# Side-chain replacements in a minibinder against a nuclear transport factor 2 family protein

The target was a nuclear transport factor 2 family protein from Oceanospirillaceae.

Target sequence: MNITQPLRTDIEGACIRLVLDAVHAVDQQIYRDFADCFSADGLLYRPGQSEPLRGPAAILDAYESRPASRMTRHICTNMRVDIHSVTSSTVYSYVQLYAKDLSDADSSSAPALKVGEFEDHCVCQNGRWLIAERKARFVM

Starting binder: SITPEDRRELLEELRRIIKKAIEDVKKAFEEFVKTGGTKESEKDLRNAIRMLAYLLRILSRVLA

Structure prediction before any mutation:
Amino acid sequence: MNITQPLRTDIEGACIRLVLDAVHAVDQQIYRDFADCFSADGLLYRPGQSEPLRGPAAILDAYESRPASRMTRHICTNMRVDIHSVTSSTVYSYVQLYAKDLSDADSSSAPALKVGEFEDHCVCQNGRWLIAERKARFVM
Amino acid sequence: SITPEDRRELLEELRRIIKKAIEDVKKAFEEFVKTGGTKESEKDLRNAIRMLAYLLRILSRVLA
Repeated sequence: MNITQPLRTDIEGACIRLVLDAVHAVDQQIYRDFADCFSADGLLYRPGQSEPLRGPAAILDAYESRPASRMTRHICTNMRVDIHSVTSSTVYSYVQLYAKDLSDADSSSAPALKVGEFEDHCVCQNGRWLIAERKARFVM
Repeated sequence: SITPEDRRELLEELRRIIKKAIEDVKKAFEEFVKTGGTKESEKDLRNAIRMLAYLLRILSRVLA
């Protein structure tokens, strides 16, 4: 969709903010906020999982079961937004996922690093941008 | 910079979506009045208003 630069900036900014808010919430273990970034029928495909989590309730349930001692930081970069309409966009992100379980006996060890990508189809519903579908995968 | 054709296509999309958003506000407001303002009817009205407000901001930027 060809649109004016100010309009493009506004939609891109909102969609980038959404993706960054979602990773902030999951990394802060505020799983309700993470789940609420998804639309009511939103799909979350996790790396190596053939079946998606369907909707905020399933997403919340899956993430609340994670041990609190597992710390993560998702570093999202190289973000691109493809605008389909004033209510539909796709955000592409590179992701560096650093993870460490703080309960490990060797707490001085470096965190594990996995490099991946998000492909987030985002929709504006009720005046709010939400993730309708996240496809997450590791690439290295 | 956009072409006149691209602007026309955007305005046609906005016309359809704004028309629906106006109808949604009207329906949600009638239900809000009918129920005496239940929490659910108020939430629906707020959501419909928020969507219309978003679309009007988009239209305003297209017109600027």

All structures and binding effects described here were predicted by computation, not measured.

## Trial 1: E to G at position 13, Y to H at position 54, R to F at position 61

On binder helix 2, Y54 hydrogen-bonded to the backbone of target V86 and packed against C124, while R61 touched target L7 and formed a salt bridge with D10. Binder E13, on helix 1, grazed the target. The variant, set against the starting design, was predicted to be a far weaker binder. It had no reliable pose, possibly because two polar anchors had been removed together.

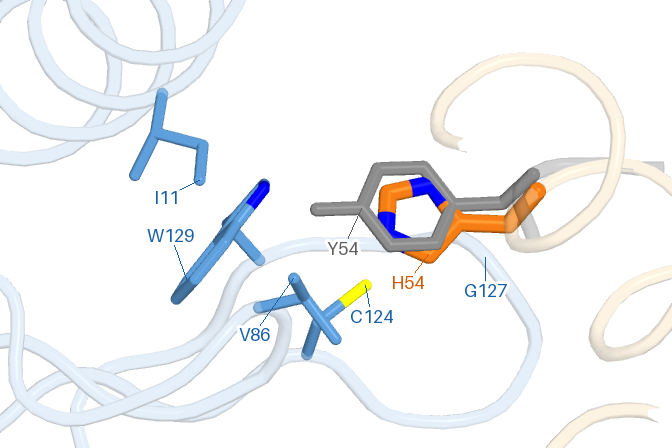
Y to H at position 54, with the old side chain gray, the new one orange and target residues, including V86 and C124, blue. Only one of the repeated predictions is pictured each time, with dashes for its possible hydrogen bonds; the description keeps to bonds found in a majority of the models.

## Trial 2: E to M at position 13, R to E at position 50, Y to W at position 54

Binder E13 and Y54 changed alongside R50, which lay on helix 2 against target loop residues N126 and G127. The combination was notable for severely impairing predicted binding. No dependable pose emerged; tryptophan's bulk or the reversed charge may have been responsible.

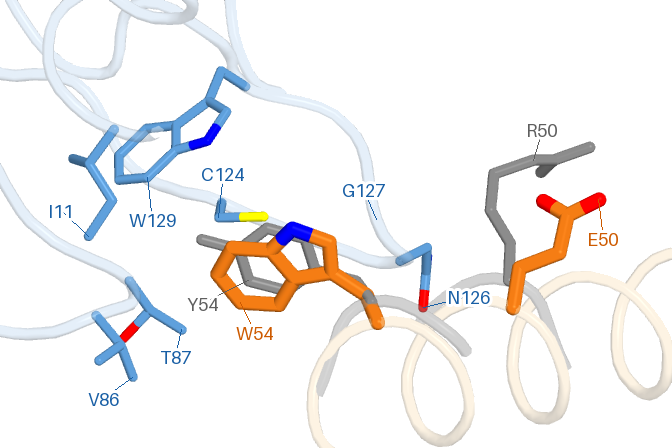
Y to W at position 54 and R to E at position 50, near target V86, C124 and N126.

## Trial 3: I to L at position 17, K to R at position 34, A to Q at position 64

On binder helix 1, I17 brushed target V86; neither binder K34 nor the terminal A64 made steady contact. Predicted binding by the variant surpassed that of the starting design, making it the current lead. The new residues made no additional contacts, and binder L14 loosened against target V86, so the contacts did not explain the gain.

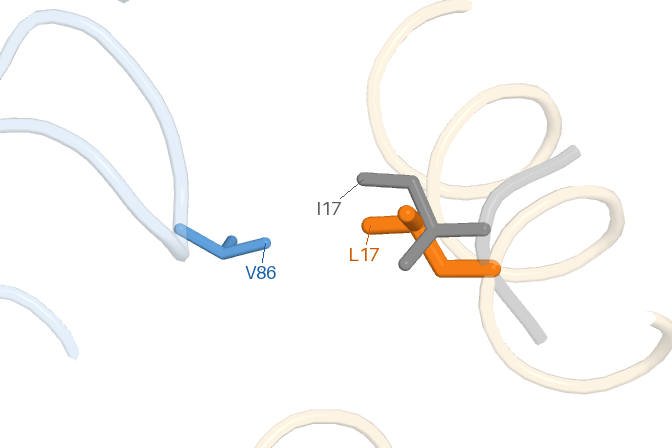
I to L at position 17, beside target V86.

## Trial 4: I to M at position 2, L to V at position 10

I2, in the binder's opening loop, rested against target N2 and I3, while L10, on helix 1, met target M1. Under these replacements, computed affinity hardly moved, and the current lead stayed. M2 shifted to target I3 and T4, and V10 still reached M1. Binder E13 gained packing against target V86, perhaps offsetting a lost hydrogen bond between binder D6 and target N2.

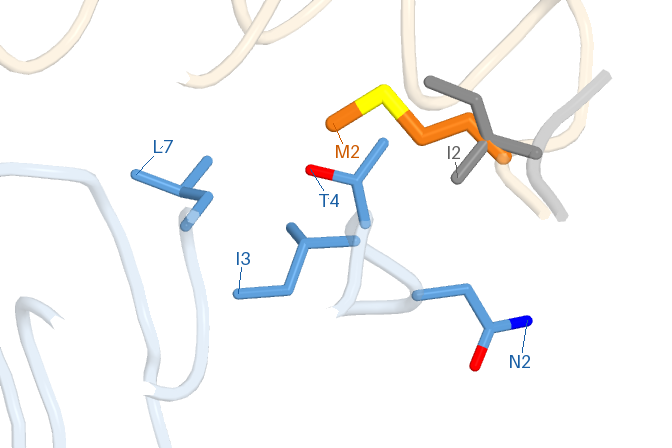
I to M at position 2, near target N2, I3 and T4.

## Trial 5: S to Y at position 1, Y to E at position 54

The binder's terminal S1 skimmed target N2, while Y54 bonded to target V86 and lay against C124 and W129. Set against the current lead, the variant was a far weaker binder in the prediction. It could not be placed reliably, plausibly because charged glutamate was a poor substitute for a ring among nonpolar neighbours.

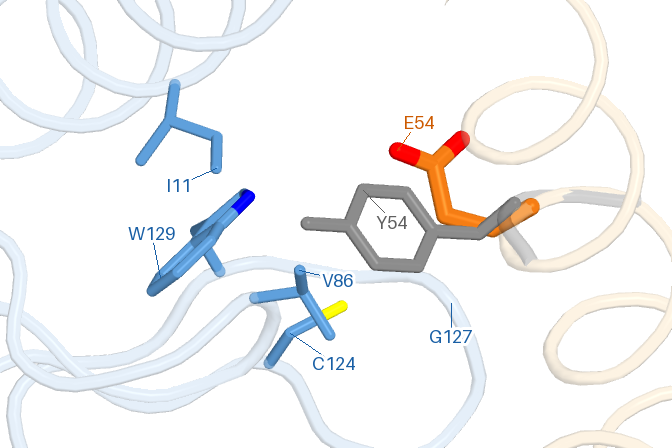
Y to E at position 54, near target V86, C124 and W129.

## Trial 6: L to V at position 14, I to A at position 58

Binder L14, on helix 1, lightly touched target V86, and I58, on helix 2, packed against target L7 and V86. The pair merited attention because it greatly improved predicted binding, and the variant became the current lead. Both smaller residues made only glancing contact. However, binder Y54 gained packing against target V86, binder E13 reached target M1, and binder L10 moved from target M1 to I3. Removing bulk may have let the helices settle more snugly, although neither replacement was tested alone.

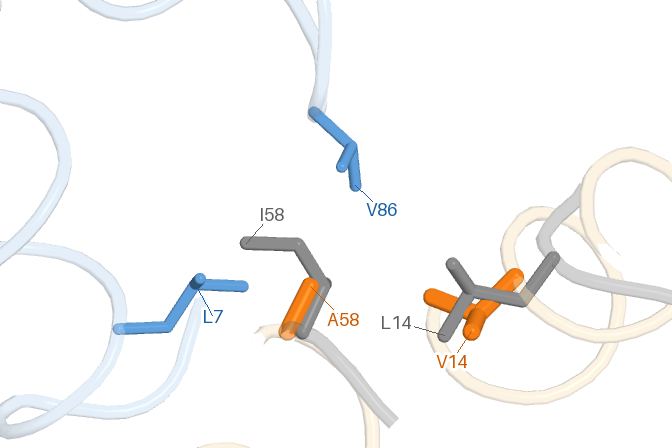
I to A at position 58 and L to V at position 14, beside target L7 and V86.

## Trial 7: L to F at position 10, Y to F at position 54, Q to S at position 64

Binder L10 now touched target I3 and L7, Q64 touched target P6, and Y54 held its hydrogen bond amid target V86, C124, G127 and W129. Modelled binding by the variant trailed far behind that of the current lead. F10 exchanged target I3 for V86, S64 left P6, and binder R61 lost a backbone hydrogen bond to target T4. F54 kept most of the packing but lacked the hydroxyl needed to bond to V86, a likely contributor.

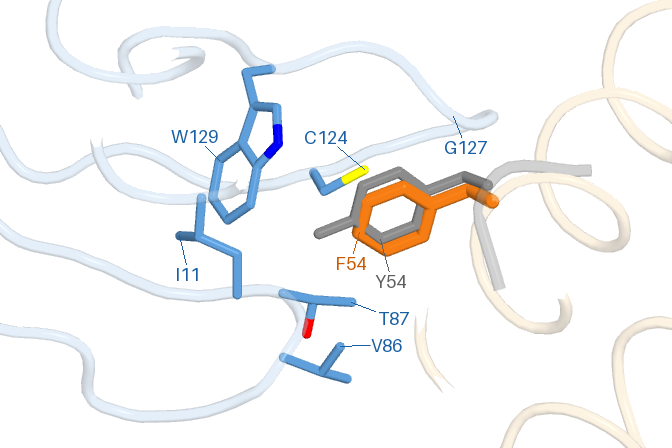
Y to F at position 54, near target V86, C124 and W129.

## Trial 8: E to Q at position 13, R to E at position 61

Binder E13 touched target M1 and hydrogen-bonded to the V86 backbone; R61 spanned target T4, P6 and L7 and paired with D10. Under these replacements, predicted affinity fell sharply. Both new residues preserved their hydrogen bonds, but E61 put a negative charge beside target D10. Turning a salt bridge into repulsion seemed the likeliest cause.

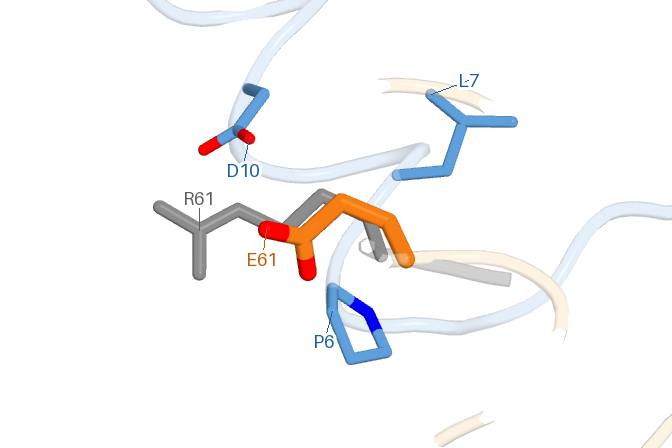
R to E at position 61, near target P6, L7 and D10.

## Trial 9: L to F at position 10, N to A at position 47

Binder L10 lay against target I3 and L7, and N47, on helix 2, against target N126. Compared with the current lead, the variant was expected to bind far more weakly. A47 still met N126 and F10 added target M1, but binder E13 and Q64 lost target M1 and P6, respectively. The larger ring may have displaced neighbouring contacts.

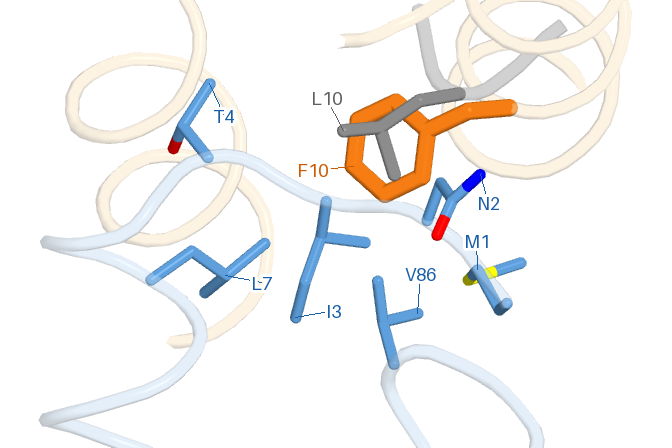
L to F at position 10, near target M1, I3 and L7.

## Trial 10: R to K at position 50, V to Q at position 62

On binder helix 2, R50 covered target N126 and G127, while V62 grazed target T4 and L7. The pair was of interest because it impaired computed binding. Q62 added hydrogen bonds to target N2 and T4, but K50 scarcely reached its loop, and binder D6, E13 and Y54 each lost an interaction. The new bonds apparently did not repay those losses.

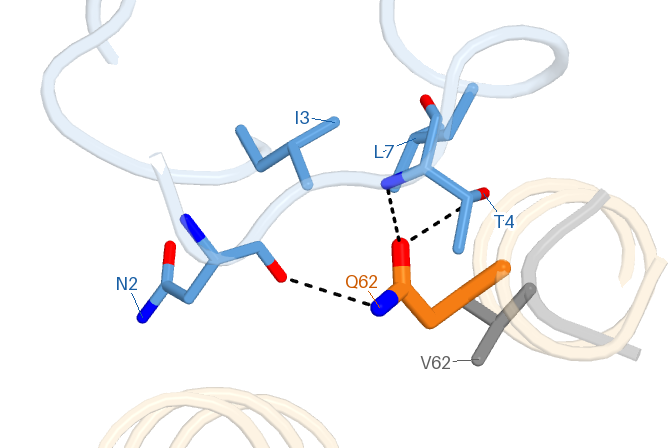
V to Q at position 62, near target N2, T4 and L7.

## Trial 11: I to H at position 2, E to F at position 13

Binder I2 lay along target N2, I3 and T4, and E13 bonded to the backbone of target V86. Predicted binding by the variant fell far short of the current lead's. H2 gained a hydrogen bond to the target I3 backbone, while F13 packed against target M1, S85 and V86 without bonding. That missing bond may have mattered, as may contacts lost by binder Y54, R61 and Q64.

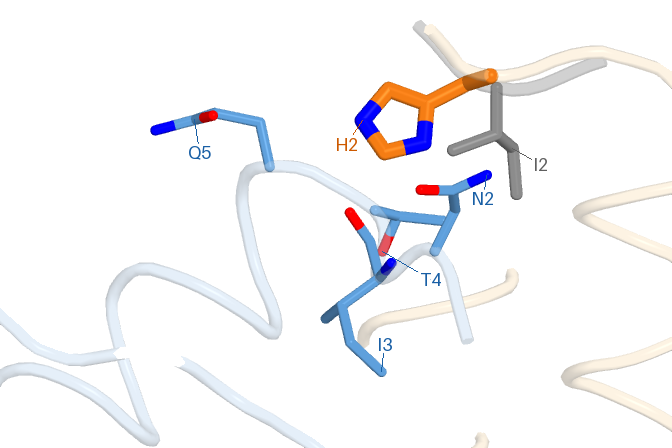
I to H at position 2, near target N2, I3 and T4.

## Trial 12: E to F at position 13, R to G at position 61

Binder E13 and R61 supplied polar links to target V86 and D10, respectively. Under these replacements, modelled affinity dropped steeply. No trustworthy pose remained; glycine could not form the salt bridge and may also have destabilized helix 2.

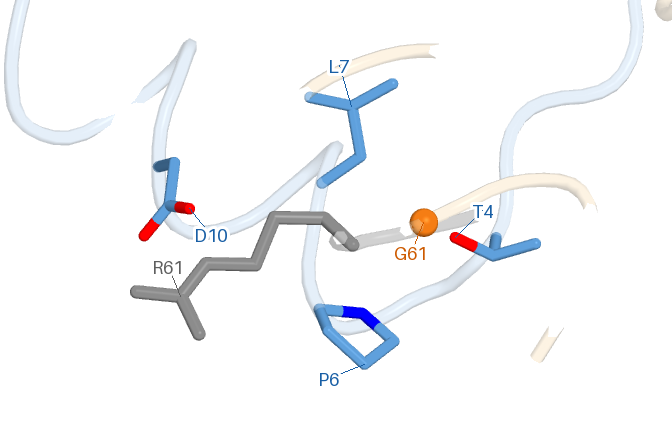
R to G at position 61, near target T4, P6, L7 and D10.

## Trial 13: R to M at position 57, V to I at position 62

On binder helix 2, R57 brushed target D10, and V62 brushed target T4 and L7. Set against the current lead, the variant was predicted to be a much weaker binder. I62 packed against L7, M57 made no lasting contact, and target V86 packed with binder V14 instead of Y54. Losing positive charge near D10 or shifting the fit could have contributed.

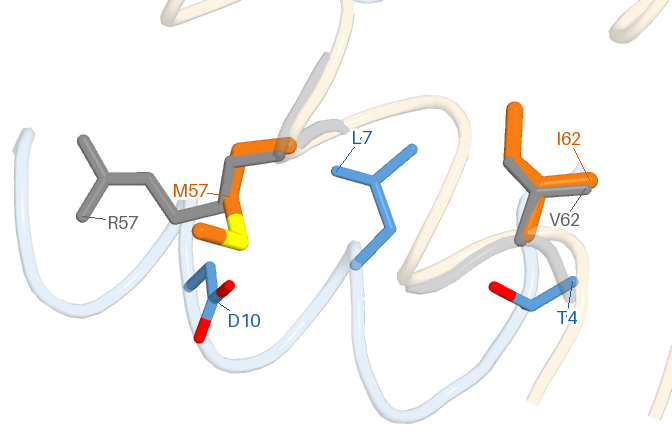
V to I at position 62 and R to M at position 57, near target T4, L7 and D10.

## Trial 14: D to S at position 6, L to N at position 10

On binder helix 1, D6 hydrogen-bonded to target N2, and L10 met target I3 and L7. The pair deserved a look because it greatly impaired predicted binding. S6 lost steady contact and N10 packed only against target M1, suggesting that serine was too short and asparagine too polar for their sites.

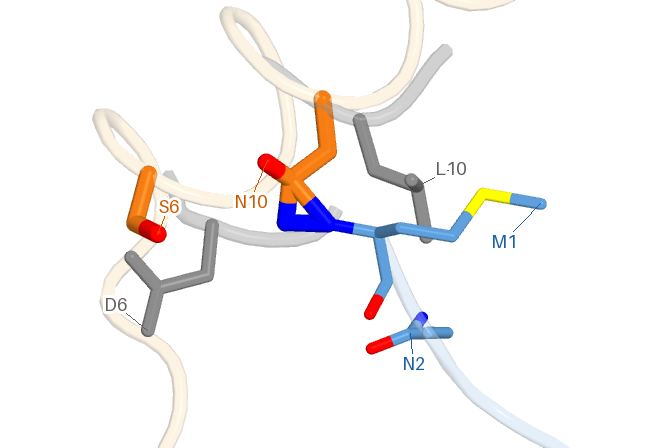
L to N at position 10 and D to S at position 6, near target M1 and N2, with the old binder laid onto the new pose.

## Trial 15: Y to E at position 54, L to F at position 55

Binder Y54 sat among target V86, C124, G127 and W129, while its neighbour L55 just reached V86. Computed binding by the variant lagged far behind that of the current lead. As in trial 5, no reliable pose was found, implicating the shared glutamate without isolating it.

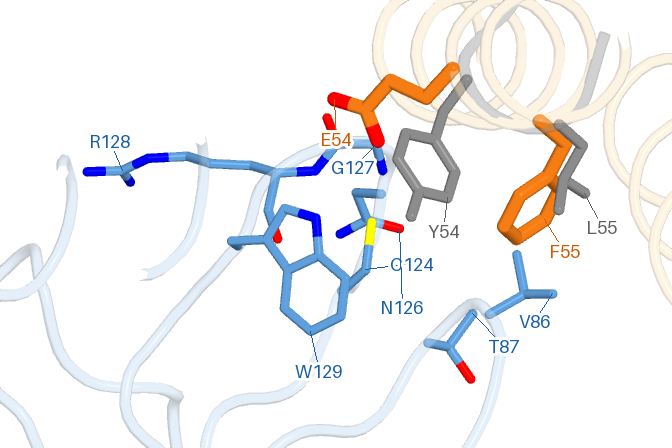
Y to E at position 54 and L to F at position 55, near target V86, C124 and W129, with the variant laid onto the earlier pose.

## Trial 16: D to R at position 6, E to F at position 13, Q to Y at position 64

Binder D6 and E13 hydrogen-bonded to target N2 and V86, respectively, and Q64 touched target P6. Under these replacements, predicted affinity moved far downward. R6 and F13 touched their partners without bonding, and Y64 lost steady contact. Packing alone seemingly could not replace the polar links.

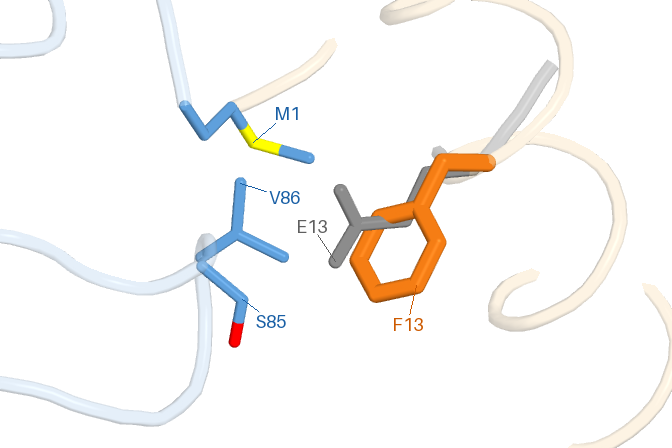
E to F at position 13, near target M1, S85 and V86.

## Trial 17: L to F at position 10, V to I at position 62

Binder L10 rested on target I3 and L7, while V62 skimmed target T4 and L7. Beside the current lead, the variant was modelled as a far weaker binder. I62 remained peripheral and F10 added target M1 and V86, but binder E13 and Q64 lost the same contacts as in trial 9, again suggesting crowding by the ring.

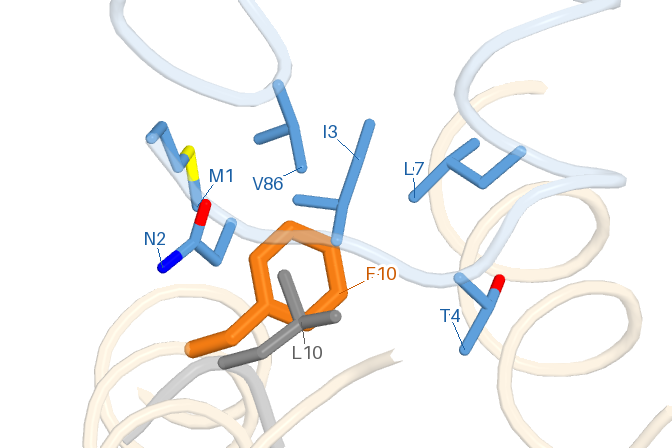
L to F at position 10, near target M1, I3, L7 and V86.

## What the target wanted from a binder

The best design came from trial 6 and was predicted to bind far better than the start. It carried V14 and A58, together with L17, R34 and Q64 from trial 3.

Final binder: SITPEDRRELLEEVRRLIKKAIEDVKKAFEEFVRTGGTKESEKDLRNAIRMLAYLLRALSRVLQ

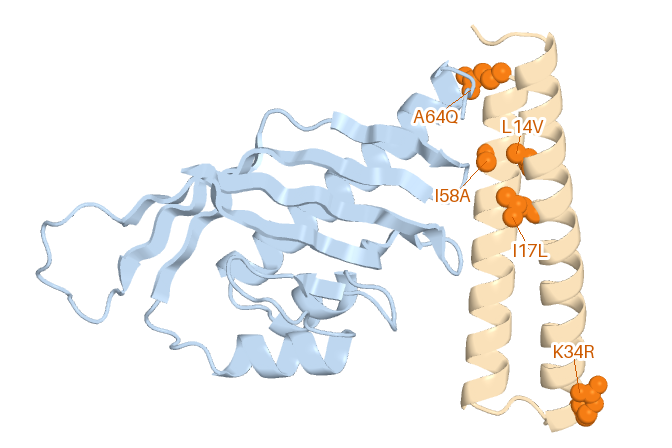
The final complex, with the target pale blue, the binder pale orange and side chains that differ from the start as orange spheres.

On binder helix 2, the predictions favored tyrosine at position 54, with a ring for target C124 and W129 and a hydroxyl for the V86 backbone, and arginine at position 61 opposite target D10. Binder N47, R50 and M51 covered target N126, and Q64 met target P6. Along the target's N-terminus, the favored binder had aliphatic residues at positions 2 and 10 and a hydrogen-bonding aspartate at position 6. Near target V86, it combined polar E13 with small side chains at positions 14 and 58.

The predictions disfavored variants that replaced binder Y54, removed positive charge near target D10, placed phenylalanine at position 10 or 13, or made position 10 polar. Because replacements always came in groups, these preferences remained inferences. Overall, the predictions favored keeping the polar anchors and trimming the bulk beside them.